# Design review: a helical minibinder for an XRE family regulator

Target, an XRE family transcriptional regulator from Actinomycetes: MPEDDLASVLDAVAPRLRALRRRRGLTLAEVAEATGISVSTLSRLESGGRKPALDLLLPLARHYRVPLDDLVGAPATGDPRIHPRPVRRHGHVIIPLSREGADPQAFKQVLPGRDPRDPTDRPRQRTHEGSDWMYVLHGRVLLLLGDEEVVLEAGEAAEFDTRTPHAFLSAGPEVAEVLGLFSKDGQQVHVRG

Starting binder, 86 residues: MRSVKEMLKRLIERDVALLSELSRRTDDEEDLEFLLEQVNIMIEHLDRLIENPGNDDEDRAFARRMRERSREIRSRLEESLERARR

The site consists mostly of target strands, where a hydrophobic surface including W133, Y135, L137, L179 and L181 adjoins the charged K108 and E177. Target loops add P84 and L97. The binder meets this surface with helices 1 and 2. All structures and binding effects here are computed and would need confirming by experiment.

## Round 1: L11->A

Binder L11, on helix 1, rests against target W133, L179 and L181. With alanine there, predicted affinity falls sharply, and the starting design remains the current lead. No reliable binding pose emerges, probably because a methyl group cannot fill the hydrophobic space that leucine occupies.

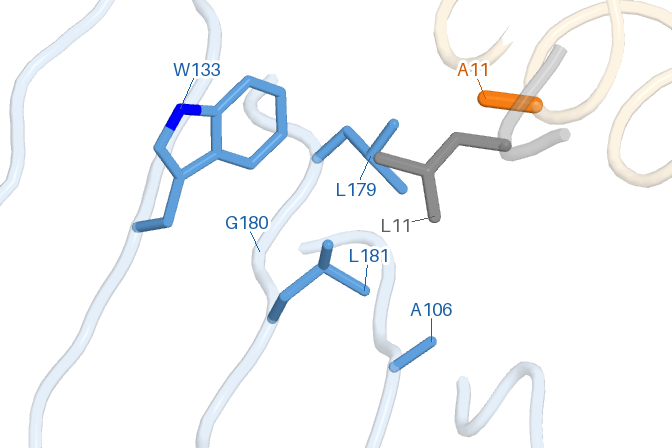
L11->A near target W133, L179 and L181, with the old side chain gray, the new one orange and target residues blue. Here and below, any dashes link polar atoms that lie close in one sampled model; only those that persist from model to model count as bonds in the text.

## Round 2: L18->K

Farther along helix 1, L18 touches target P84. The lysine variant scores far below the current lead and is dropped. Its placement is uncertain, but a charge is likely costly beside this nonpolar loop surface.

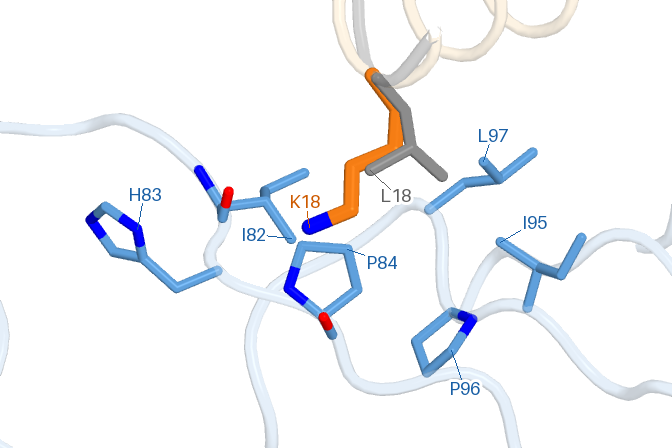
L18->K laid onto the earlier pose, near target I82, P84 and L97.

## Round 3: Q38->E

On helix 2, Q38 hydrogen-bonds to target K108 and E177. Predicted affinity increases with glutamate, and this variant becomes the current lead. E38 forms a salt bridge with K108, which apparently outweighs repulsion from the nearby E177.

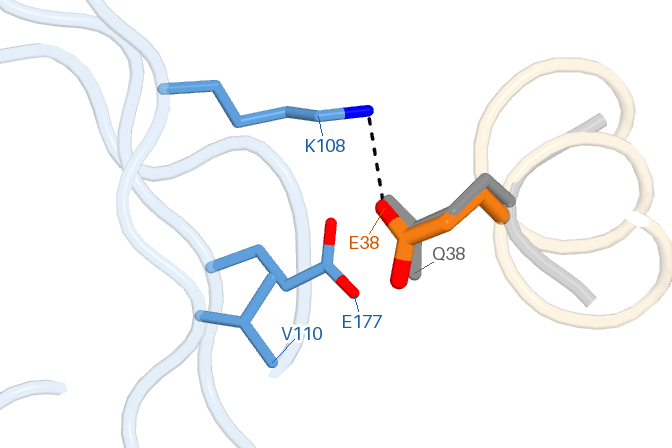
Q38->E beside target K108, V110 and E177.

## Round 4: E38->F

Phenylalanine replaces the binder glutamate paired with target K108. Predicted affinity decreases steeply, so E38 stays. The complex cannot be modelled with confidence; a bulky ring with no polar group plausibly suits these charged neighbours poorly.

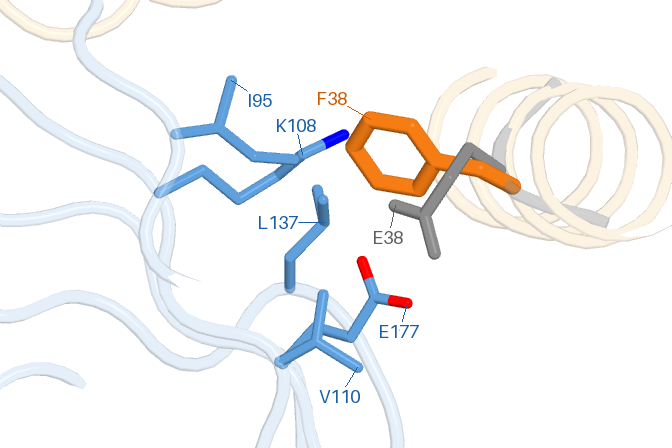
E38->F overlaid on the earlier pose, near target K108, L137 and E177.

## Round 5: E38->K

This mutation reverses the charge facing target K108. The variant scores far below the current lead and is set aside. No dependable pose results. Lysine could in principle pair with target E177, but the outcome suggests that complementing K108 matters more.

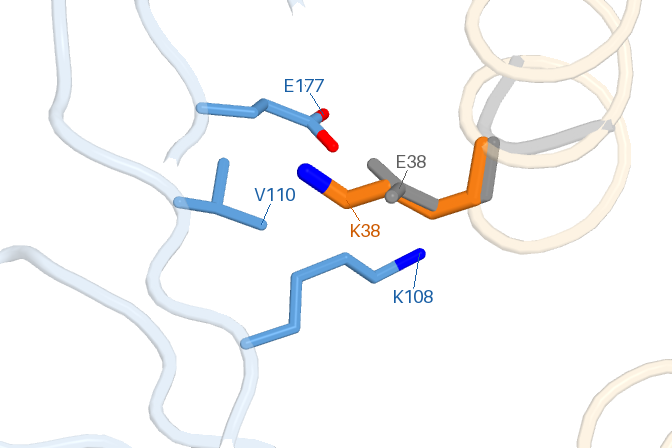
E38->K overlaid on the earlier pose, with target K108, V110 and E177.

## Round 6: V4->H and D15->A

Both mutations lie on helix 1. In the current lead, V4 touches target W133, while D15 contacts target L97 and forms a salt bridge with K108. Predicted affinity falls a long way, and neither is kept. The binder has no convincing pose. A more polar residue at 4 or the missing salt bridge could be responsible.

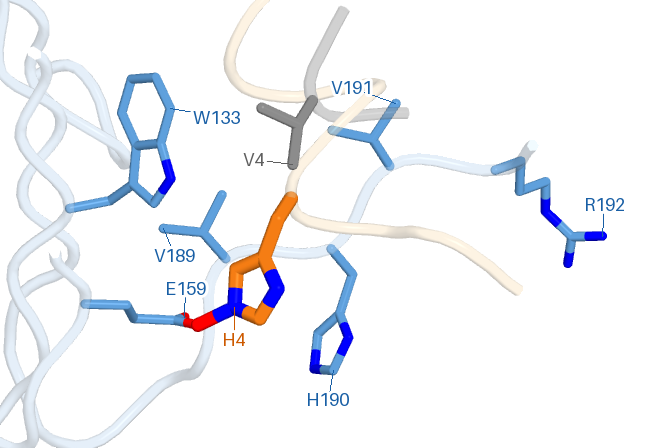
V4->H near target W133, V189 and V191.

## Round 7: R25->N and I41->F

R25 on helix 1 only grazes target P84, and I41 on helix 2 lies against target L137 and H138. The pair brings a large decrease in predicted affinity and is discarded. Crowding by phenylalanine is conceivable, but with two mutations and no trustworthy pose, the cause is unresolved.

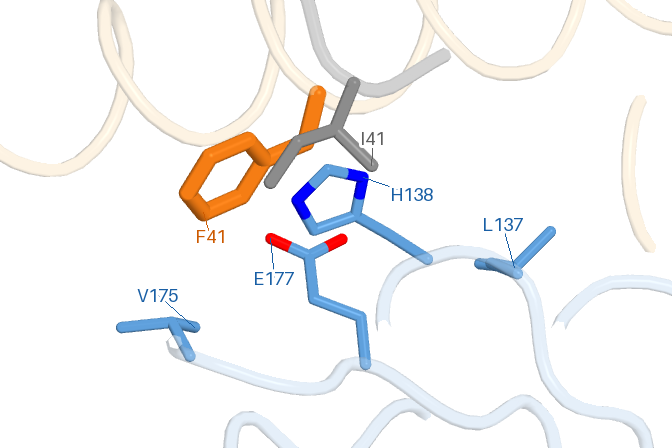
I41->F near target L137, H138 and E177.

## Round 8: D15->K

Binder D15, the other acidic partner of target K108, becomes lysine. The result scores far below the current lead, which is retained. No pose is well supported. Exchanging a salt bridge for repulsion from K108 is the likely problem, as in round 5.

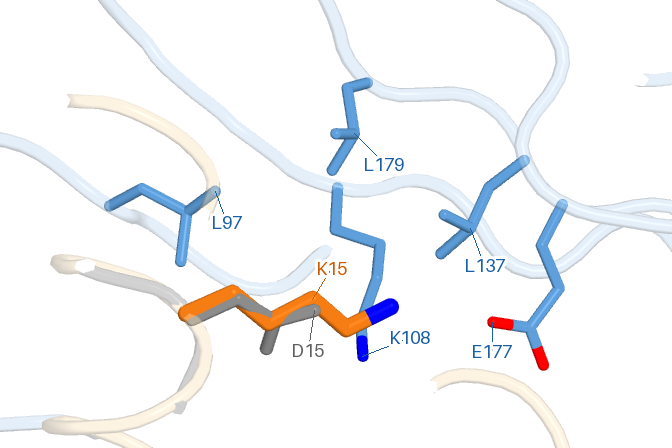
D15->K laid onto the earlier pose, near target L97, K108 and L179.

## Round 9: I12->A and L18->M

On helix 1, I12 brushes target L179 and L18 meets target P84. Predicted affinity decreases, and both mutations are left behind. A12 has no persistent contact, while M18 reaches target P84, I95 and L97. That wider reach does not explain the loss, which could come from either mutation.

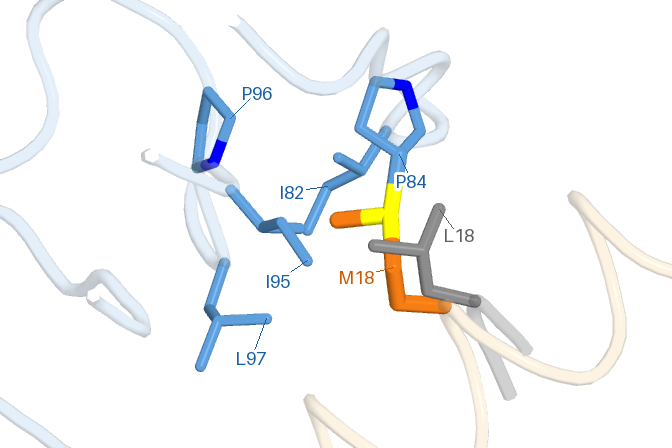
L18->M among target P84, I95 and L97.

## Round 10: V4->F and L18->V

The binder side chain touching target W133 grows, and the one touching target P84 shrinks. Predicted affinity rises, and both mutations join E38 in the current lead.

F4 lies against target W133, Y135 and A157, and V18 against I82, P84 and L97. Elsewhere, binder L22 gains contact with target P86, and binder D31 regains its starting salt bridge to target R88. Broader aromatic packing and a better fit at the loop may both help, though neither mutation is tested alone.

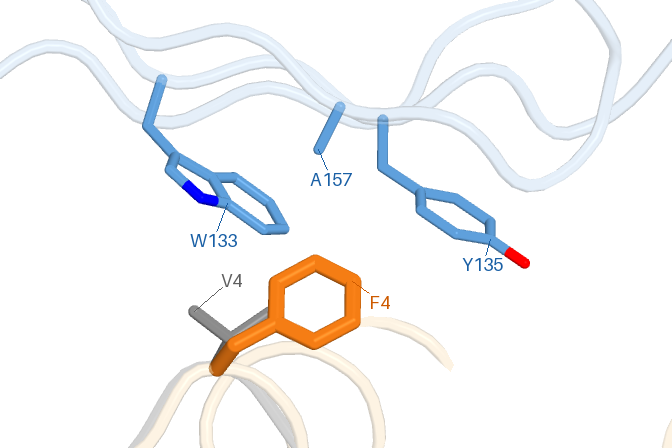
V4->F with target W133, Y135 and A157, the old binder laid onto the new pose.

## Round 11: D27->R

D27 sits in a binder loop without lasting target contact. Predicted affinity is essentially unchanged with arginine, and D27 stays. R27 makes no regular contact either, which probably explains why the charge reversal matters so little.

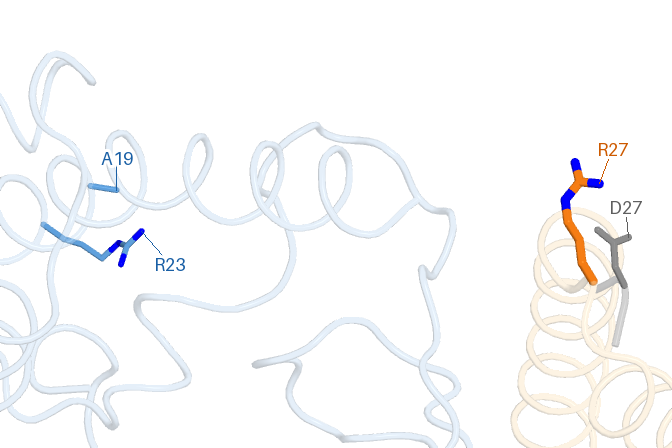
D27->R, shown with target A19 and R23.

## Round 12: L11->Y

Tyrosine replaces the binder leucine nestled against target W133, L179 and L181. It scores below the current lead and is not adopted. Y11 touches target A106 and L181 instead, while binder R14 loses contact with target L97, and binder I41 and M42 with target L137. The larger, more polar ring seems to disturb both helices. Together with the alanine result, this suggests a space sized for leucine.

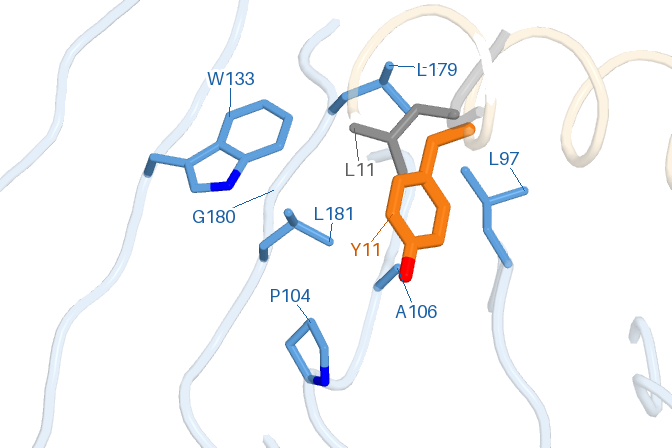
L11->Y among target A106, W133, L179 and L181.

## Round 13: L22->Y and H45->M

L22 on helix 1 contacts target P84 and P86. H45 on helix 2 lies against target Y135 and L137 and hydrogen-bonds to Y135. Predicted affinity falls, leaving the current lead in place.

Y22 retains only P86, and M45 only L137. Binder E21 loses target P84 and binder M42 loses target L137, although binder R14 gains a hydrogen bond to the target's L97 backbone. Poorer contact at either mutated position could account for the decline.

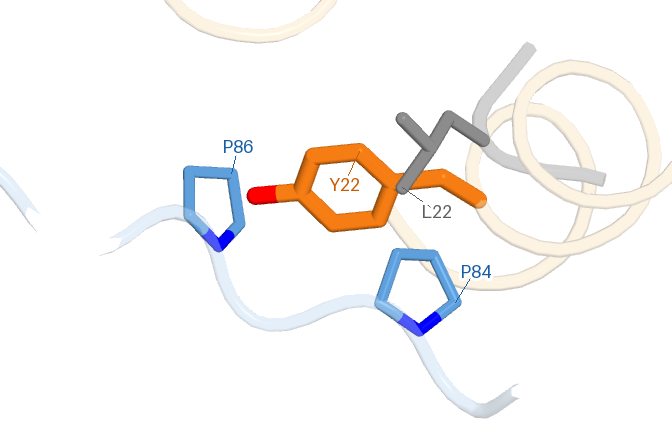
L22->Y beside target P84 and P86.

## Round 14: D15->Y

Binder D15 still touches target L97 and pairs with K108. Tyrosine here scores above the current lead and is carried forward.

Y15 hydrogen-bonds to target K108 and packs against L97, K108, L137 and L179. Binder H45 gains a hydrogen bond to the target's L137 backbone, while binder I41 loses contact with L137. The salt bridge is evidently replaceable: tyrosine probably gains by covering hydrophobic surface while still offering K108 a polar partner, which neither alanine nor lysine is suited to do.

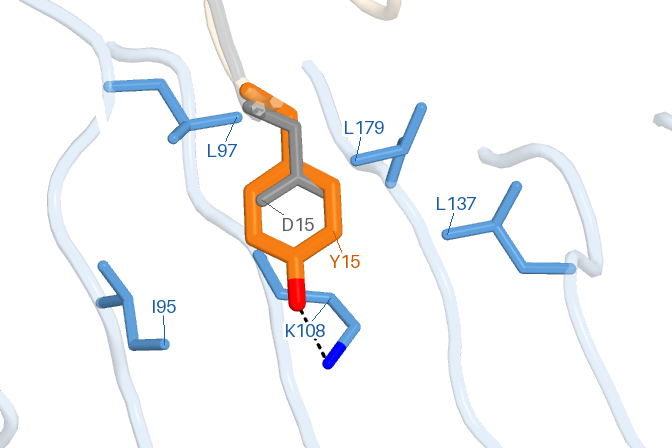
D15->Y among target L97, K108, L137 and L179.

## Round 15: M42->I

M42 on helix 2 leans on target L137. Isoleucine scores about level with the current lead, so methionine remains. I42 keeps the same contact, and binder V18 picks up target I82. Either hydrophobic side chain appears adequate.

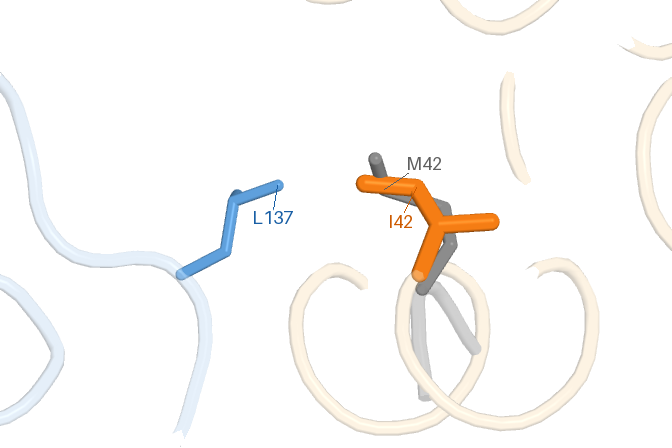
M42->I next to target L137.

## Round 16: H45->M

Binder H45, now hydrogen-bonded to both target Y135 and the L137 backbone, is mutated on its own. Predicted affinity decreases, and histidine is kept. M45 touches L137 but loses Y135 and both hydrogen bonds, suggesting that hydrophobic contact alone cannot replace the polar ring.

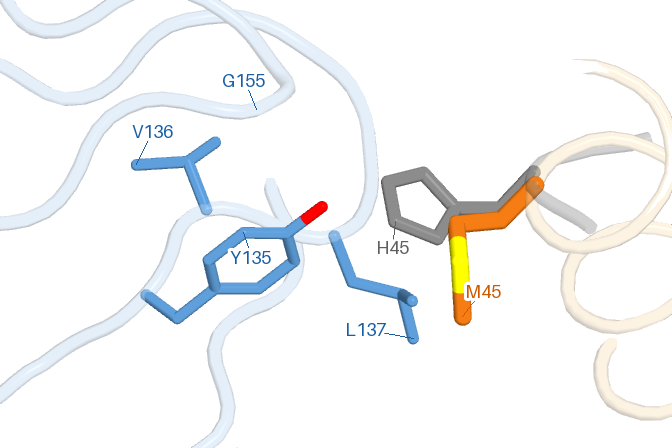
H45->M near target Y135, V136 and L137.

## The resulting design

The best design is that of round 14, which carries V4->F, D15->Y, L18->V and Q38->E. It scores far above the starting binder and has a confidently predicted interface.

Its sequence: MRSFKEMLKRLIERYVAVLSELSRRTDDEEDLEFLLEEVNIMIEHLDRLIENPGNDDEDRAFARRMRERSREIRSRLEESLERARR

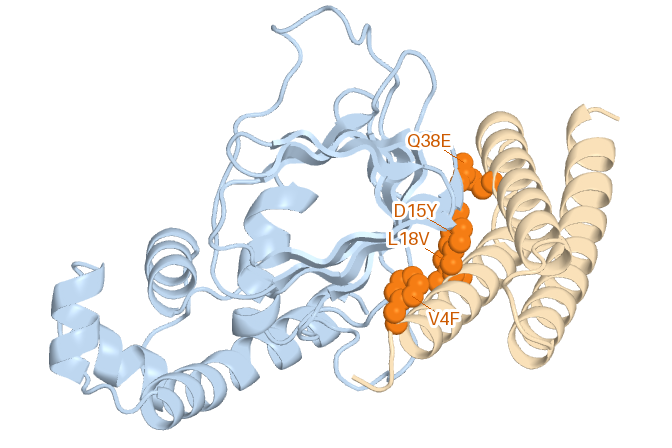
The whole complex, with the target pale blue, the binder pale orange and side chains that differ from the start as orange spheres.

## What this target wants

On binder helix 1, the predictions favor leucine at 11 against target W133, L179 and L181, and tyrosine at 15 to combine hydrophobic packing with a hydrogen bond to target K108. Phenylalanine at 4 and valine at 18 are favored as a pair.

On helix 2, they favor glutamate at 38 opposite target K108, and histidine at 45 for hydrogen bonds to target Y135 and the L137 backbone. Position 42 accepts methionine or isoleucine. Binder M7, L8, D31 and F34 also contribute modelled contacts, but their preferences are untested.

The predictions argue against lysine at 15, 18 or 38, phenylalanine at 38, alanine or tyrosine at 11, and methionine at 45. Overall, they favor closely fitted hydrophobic side chains, with acidic or neutral hydrogen-bonding partners around target K108.